Mutating an antibody against an archaeal tetraphosphatase

The target is an archaeal bis(5'-nucleosyl)-tetraphosphatase (asymmetrical): MPQEHSVGIILFNKDQYLLLRYVSGHWGYVKGNVEGNETPEETARRELKEETGITTVFFVKGFLESEGYFYKKEGNTVHKQVEYFLGETQETQVTLSKEHKDFAWLSYQEAINRLSFAAGKELLQKAEKFKKYQ

Our starting binder is an antibody Fv: VH: QVQLVQSGAEVKKPGASVKVSCKASGYTSTNSAFHWVRQAPGQGLEWMGYIYISSGETSYHQNFKDRVTMTRDTSISTAYMELSRLRSDDTAVYYCARSLEDFQVPNLFVIWGQGTTVTVSS VL: DIVMSQSPSSLSASVGDRVTITCKSSQSIYDKHYKTDFLAWYQQKPGKSPKLLIYWADSRESGVPDRFSGSGSGTDFTLTISSLQPEDFATYYCQQYLYDPTFGQGTKLEIK

Computed backbone of the complex, before any changes:
Amino acid sequence: MPQEHSVGIILFNKDQYLLLRYVSGHWGYVKGNVEGNETPEETARRELKEETGITTVFFVKGFLESEGYFYKKEGNTVHKQVEYFLGETQETQVTLSKEHKDFAWLSYQEAINRLSFAAGKELLQKAEKFKKYQ
Amino acid sequence: QVQLVQSGAEVKKPGASVKVSCKASGYTSTNSAFHWVRQAPGQGLEWMGYIYISSGETSYHQNFKDRVTMTRDTSISTAYMELSRLRSDDTAVYYCARSLEDFQVPNLFVIWGQGTTVTVSS
Amino acid sequence: DIVMSQSPSSLSASVGDRVTITCKSSQSIYDKHYKTDFLAWYQQKPGKSPKLLIYWADSRESGVPDRFSGSGSGTDFTLTISSLQPEDFATYYCQQYLYDPTFGQGTKLEIK
């Protein structure tokens, strides 16, 4: 089964996490495909800027977690795997791209309840535990 | 295997309300939306909105926003659609539908209920 | 709302015929992150719920015969039935699912 890799960011400011509402209506994180010869961190920063306008982020060392999902392309099932950084920002103003129709800065419990898919909730649980362990 | 089983046919007068239920049986995730789609006799399919079972979050199509209420009961994996101030042109078959979570395409309708016929006549 | 326009609204055909139904969206439904078009085709027989045939424009759902195929990209899409069978007489709907769902008006396929 073909696999594709993307990069995302679980972004926080203080005790709040950023969630984005996709035009399909579901809530998730900033994410996107690696382009050209980008490193994963370069992809994460580019997607963050493109999707939210946020330009400053500090990645928390030691956190790299993933989620997977499927789609079909040209008759083949493709397993998309997204690897997530945990990042901190002081920028809370968000300017959405056309790919999203809403955003929210939410406490851990609010974000857990808002996320649309179980995989996203599991990622946040790992991020919250990791952040507190710091 | 997931199945969606809807409540039975209803006959209503103009001005009344109707509440249709849709129960998921088999293994299913609470993190997926239940969509409602209706079809008037001889007509096409019309999306009405959705509700996420886990959060209760809803989104309604503009044509129904003032008259539709979607609710759920998480303990029995059931979604409800209530349409108020019924008119004769609300006569239709009302379907619930869902996607599969593994594809993360919430608006693709892989699983459909059997439909609930609502007839509005004076 | 994204308008989905199907053509033709109805057609008559014989068993064994090759049938083509088109669907056009009012704007692109291609998503560069998924690298696919968010276009589905459904079959509906009288008194029955719609049944998913094709998703992502060209992928057959499980159990759908090989004679059904989807093609197209961006805004222009086609459902083809390569050799029509008696059980294929039904109404066919396209649907975009990138945004809030919208359906084509349907194409009724009747026996000639």

Every structure and binding effect here comes from computational prediction, not from the laboratory. Numbering runs sequentially along each chain. Binder residues are marked heavy or light, and all others belong to the target.

At the starting site, heavy CDR3 lies against H26, Y69, F70 and F117, while heavy CDR2 meets R21, W27 and S116. The light chain covers the strand from Y69 to K72 and also reaches V23, N33, E99 and K101. Each mutant is built on the best design so far and compared with it.

What is the expected effect of light K32R on binding? Prediction: a large enhancement. The lysine in CDR1 only grazes N33 and E99. Arginine forms salt bridges with E47, E51 and E99, and its backbone hydrogen-bonds to N33. Its broad guanidinium group probably suits this acidic cluster because it can engage several carboxylates at once. We keep the mutation.

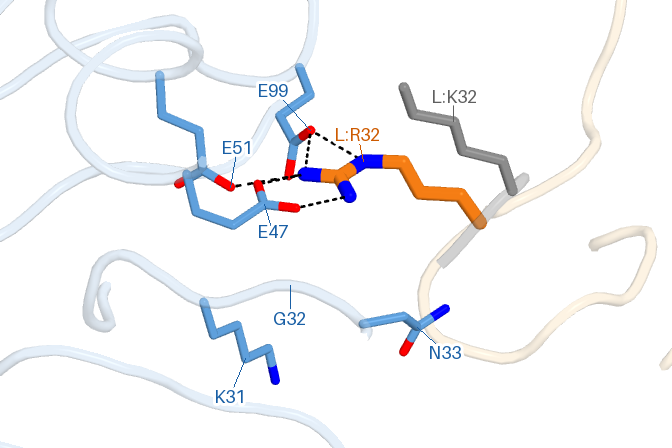
Light K32R near target E47, E51 and E99, with the old side chain gray, the new one orange and target residues blue. Only one of the repeated predictions is pictured each time, with dashes for its possible hydrogen bonds; the description keeps to bonds found in a majority of the models.

Which binds more strongly, the mutant with light Y34W and light Y99I or the best design so far? Prediction: the best design so far, by a wide margin. Light Y34 rests against Y69 and Y71, and light Y99, in CDR3, against V23. The mutant cannot be placed reliably on the target, so we cannot tell which change does the harm.

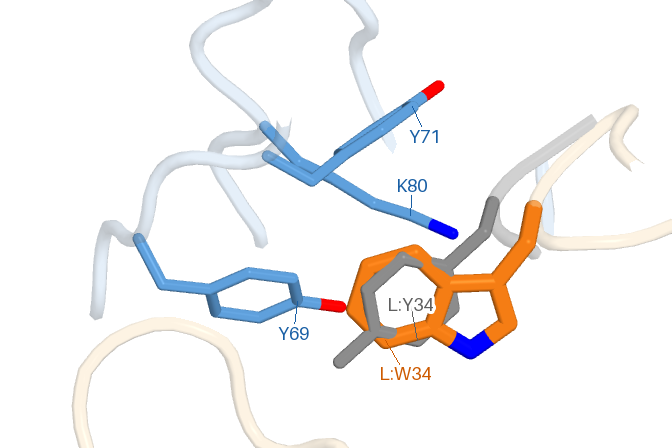
Light Y34W beside target Y69, Y71 and K80.

Is light R32Y enhancing, neutral or detrimental for affinity? Prediction: strongly detrimental. The salt bridges to E47, E51 and E99 disappear, and tyrosine finds no lasting contact. A large but uncharged side chain seems a poor partner for these glutamates.

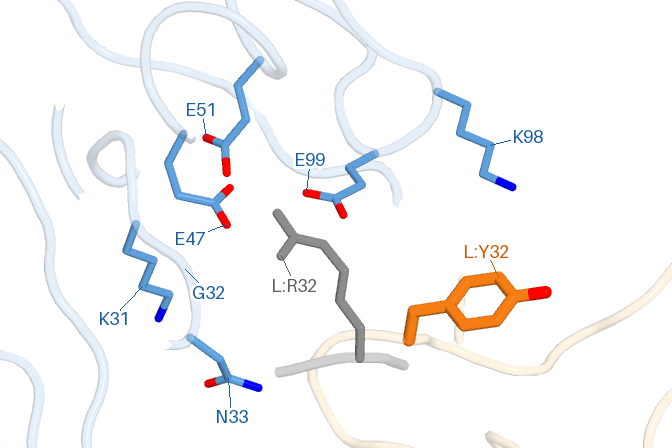
Light R32Y with target N33, E47, E51 and E99.

Do heavy Y50S and light W56I together weaken the interaction? Prediction: yes, greatly. Heavy Y50 hydrogen-bonds to R21 and the G25 backbone, while light W56, in CDR2, lies against Y71 and K72. The smaller replacements plausibly lack the reach and surface, but the mutant has no trustworthy bound structure, and their effects cannot be separated.

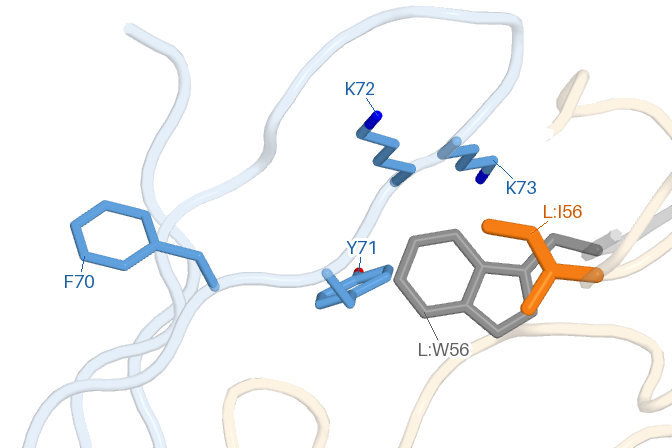
Light W56I alongside target F70 through K73.

What is the verdict on heavy Q104D? Prediction: unfavourable, with much weaker binding. This CDR3 glutamine sits against F117. A shorter, charged side chain may be costly to bury beside that ring, though the mutant's placement is too uncertain to confirm this.

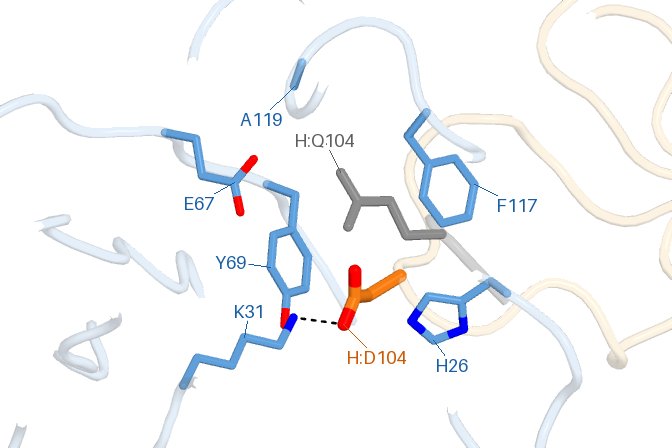
Heavy Q104D among target K31, E67, Y69 and F117.

If we introduce heavy Y52K, should the binder improve? Prediction: no, expect a decline. Tyrosine's packing against S116 gives way to a hydrogen bond from lysine, and light K35 loses its salt bridge to E4. A bond from a flexible side chain apparently does not repay the loss of the ring.

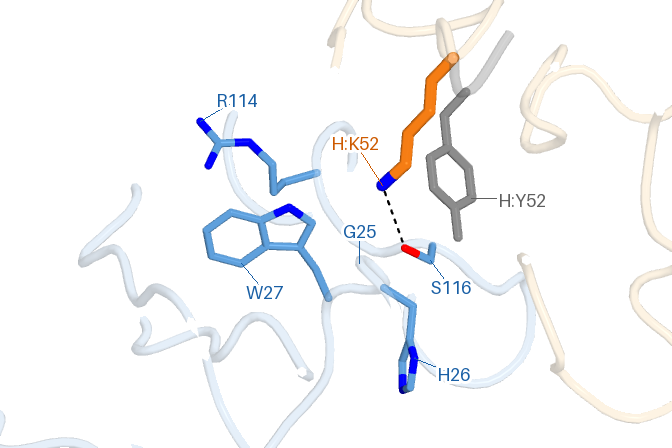
Heavy Y52K near target W27, R114 and S116.

What should light K35H do to binding? Prediction: enhance it. This CDR1 lysine makes a salt bridge with E4 and bonds through its backbone to K73. Histidine instead hydrogen-bonds to E4 and packs against both E4 and Y71. A compact polar ring seems worth more here than the charge, and we carry it forward.

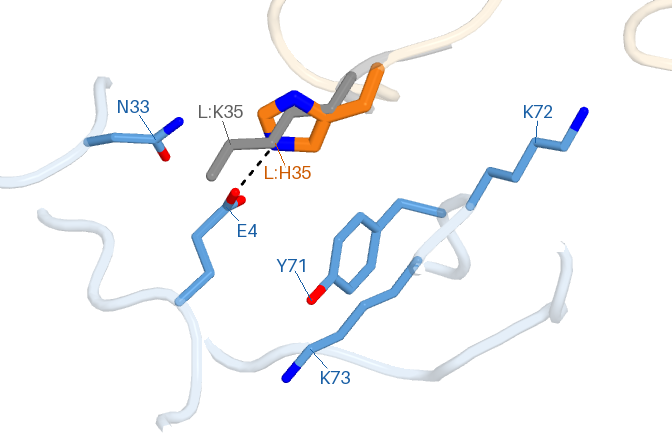
Light K35H with target E4, N33, Y71 and K73.

How does heavy F103L rank against the best design so far? Prediction: the mutant binds less strongly. Phenylalanine in CDR3 touches F70 and T77, whereas leucine touches Y71 instead. Both are hydrophobic, so the ring's shape and reach probably matter.

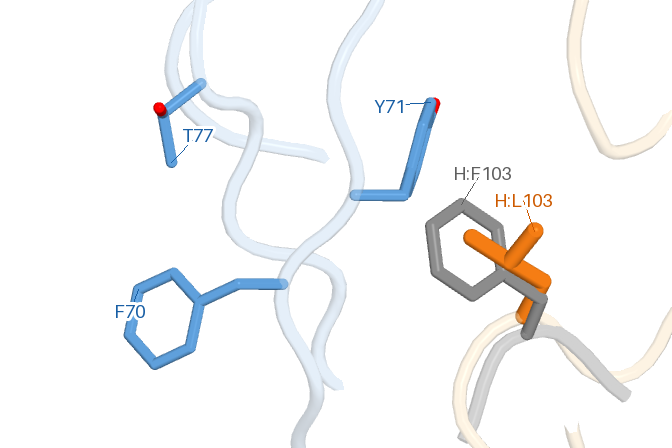
Heavy F103L beside target F70, Y71 and T77.

How would you classify heavy N31L: enhancing, neutral or detrimental? Prediction: detrimental. This CDR1 position trades contact with K121 for contact with A118. Elsewhere, heavy F103 leaves F70, and light Y34 and light T36 lose contacts with K72, although light S59 gains one. The cost may therefore lie in how the whole antibody sits.

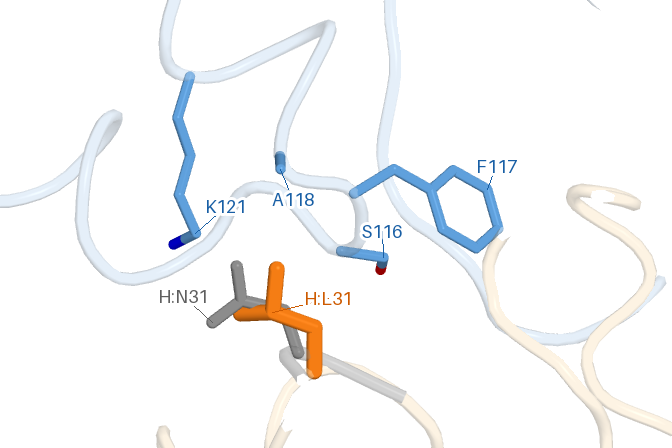
Heavy N31L near target F117, A118 and K121.

Does combining light Y34H with light L98Y weaken the interaction? Prediction: no, it tightens. Light H34 gives up tyrosine's contact with F70 but retains the packing against Y69 and Y71 and the backbone hydrogen bond with K72. In CDR3, light Y98 preserves leucine's backbone bond with S24 and adds packing against V23. That added surface may help, but neither mutation is tested alone, so they share the credit. Both stay.

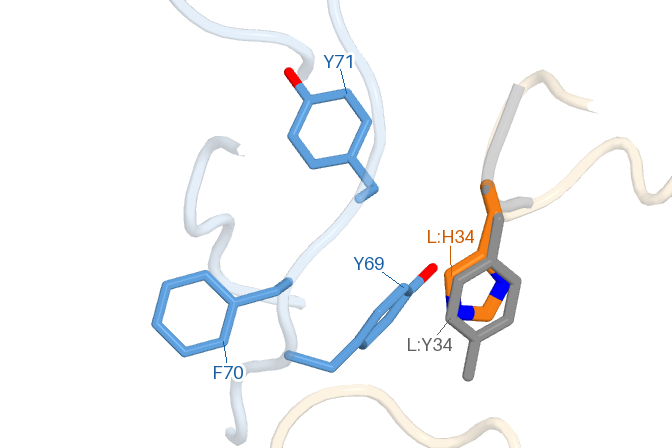
Light Y34H with target Y69, F70 and Y71.

What is the verdict on light R32T with light W56Q? Prediction: unfavourable, with far weaker binding. Threonine loses arginine's salt bridges and merely brushes N33 and E99. Glutamine hydrogen-bonds to the K72 backbone but lacks tryptophan's packing across F70, Y71, K72 and T77. Charge pairing and aromatic surface vanish together, and either loss could be costly.

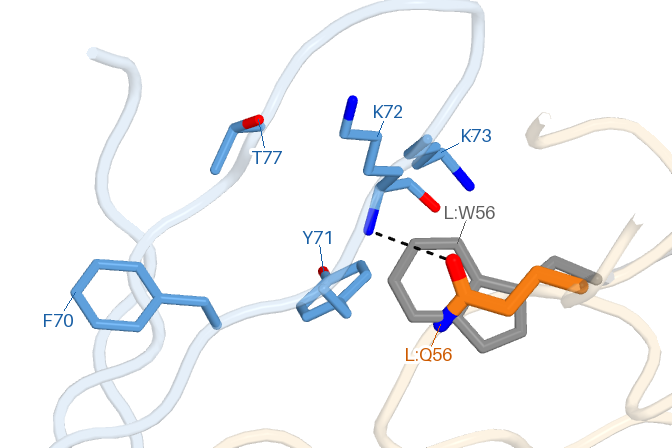
Light W56Q beside target F70, Y71, K72 and T77.

Should we expect improvement from heavy E101H plus light Y98T? Prediction: no, expect a steep decline. Heavy E101, in CDR3, lies against F117 and hydrogen-bonds to the A118 backbone, whereas histidine holds no stable contact. Threonine only skims V23 and S24, where light Y98 packs and bonds. Heavy D102 also loses its backbone pairing with F70, so the damage may be spread over several sites.

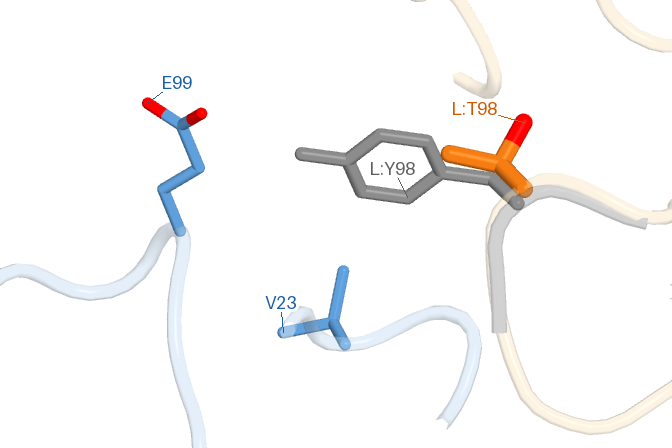
Light Y98T near target V23 and E99.

What effect do you expect from returning to lysine with light R32K? Prediction: greatly diminished binding. This time lysine does form salt bridges with E47 and E99, and its backbone bonds to N33. Yet it misses E51 and arginine's hydrogen bond to the K31 backbone. Positive charge alone appears insufficient without the reach and multiple hydrogen-bond donors of arginine.

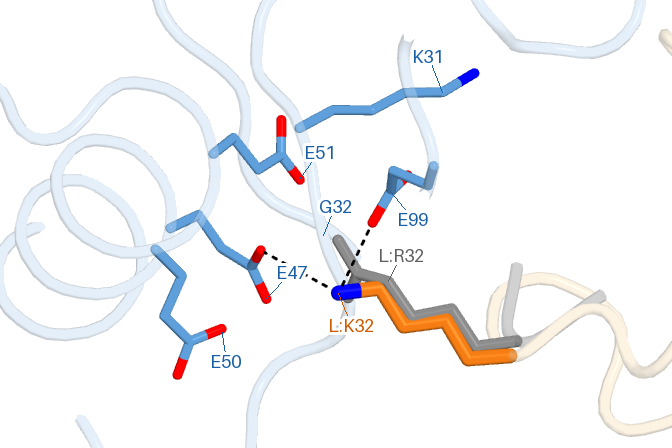
Light R32K among target K31, E47, E51 and E99.

Which holds the target more tightly, heavy Q104L or the best design so far? Prediction: the best design so far. By now the glutamine hydrogen-bonds to K31 and E67 as well as packing against Y69 and F117. Leucine retains only the packing, and heavy E57 loses its salt bridge to R21. Together with the aspartate mutant, this suggests a site suited to a long, neutral, polar side chain.

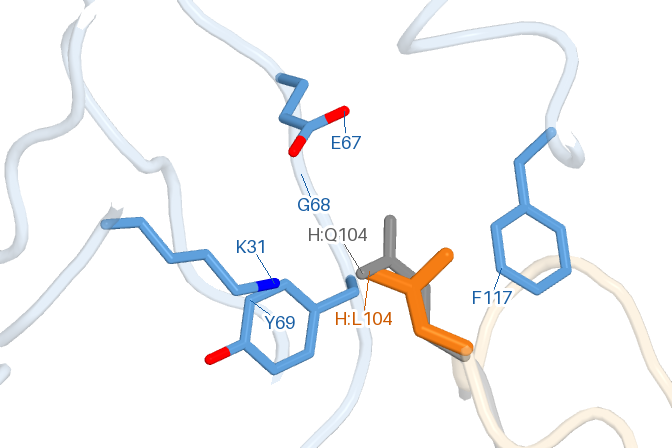
Heavy Q104L with target K31, E67, Y69 and F117.

Would you call heavy P106Y enhancing, neutral or detrimental? Prediction: detrimental. Tyrosine keeps proline's contacts with H26 and F117 and adds S24, G25 and S116, so the contacts do not explain the decline. Perhaps proline's rigidity helps to shape heavy CDR3.

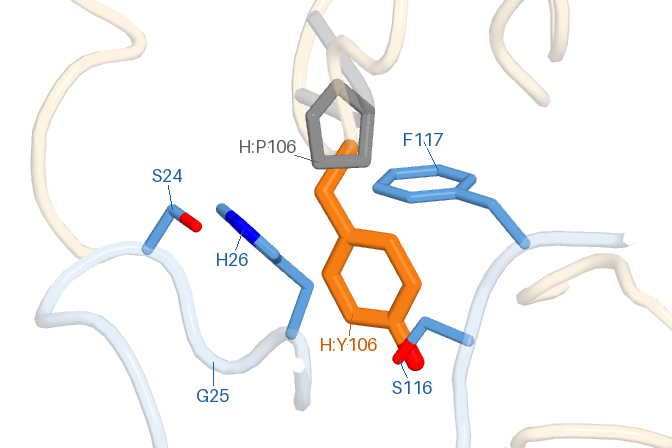
Heavy P106Y near target S24, G25, H26, S116 and F117.

Do light T36V and light D58E together loosen binding? Prediction: yes, severely. Both original residues engage K72, light T36 by packing from CDR1 and light D58 by a salt bridge from CDR2. Valine shifts to K73, glutamate has no steady partner, and heavy Q104 loses its bond to E67. The geometry around K72 may be too exacting even for conservative changes, though we cannot blame either one alone.

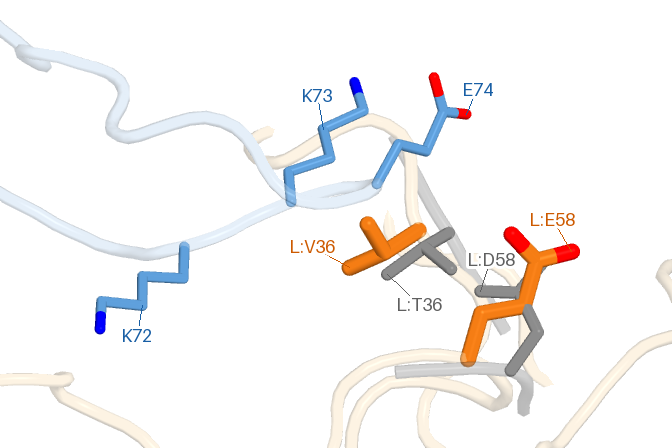
Light T36V and light D58E beside target K72, K73 and E74.

The best design overall carries light K32R, light Y34H, light K35H and light L98Y. Its interface is modelled with confidence, and it is predicted to bind far better than the start: VH: QVQLVQSGAEVKKPGASVKVSCKASGYTSTNSAFHWVRQAPGQGLEWMGYIYISSGETSYHQNFKDRVTMTRDTSISTAYMELSRLRSDDTAVYYCARSLEDFQVPNLFVIWGQGTTVTVSS VL: DIVMSQSPSSLSASVGDRVTITCKSSQSIYDRHHHTDFLAWYQQKPGKSPKLLIYWADSRESGVPDRFSGSGSGTDFTLTISSLQPEDFATYYCQQYYYDPTFGQGTKLEIK

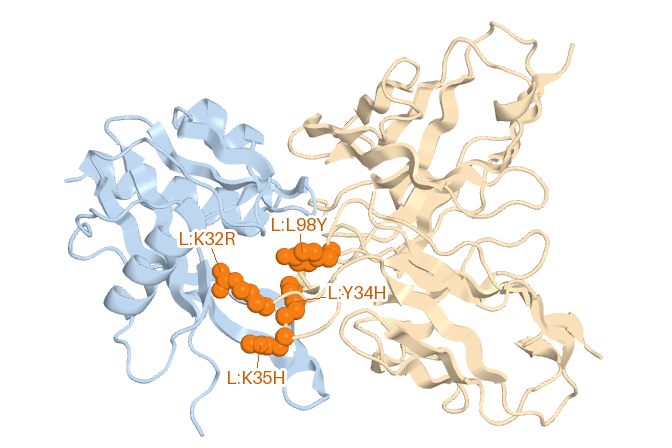
The final complex, with the target pale blue, the binder pale orange and side chains that differ from the start as orange spheres.

What, then, does this target want? The predictions most clearly favour arginine at light 32, facing E47, E51 and E99. They also favour histidine at light 35 against E4 and Y71, aromatic rings at heavy 52 and heavy 103, a glutamine that both packs and bonds at heavy 104, proline at heavy 106, and asparagine over leucine at heavy 31.

With less certainty, because the evidence comes from paired mutations, they favour light H34, light T36, light W56 and light D58 along the Y69 to K72 strand. The same holds for light Y98 and light Y99 at V23, heavy Y50 at R21, and heavy E101 at F117 and A118.

The predictions discourage shrinking the rings at heavy 52 or heavy 103 to flexible or aliphatic side chains, putting aspartate or leucine at heavy 104, and assuming that matching charge or extra contacts will make a replacement as good as the original.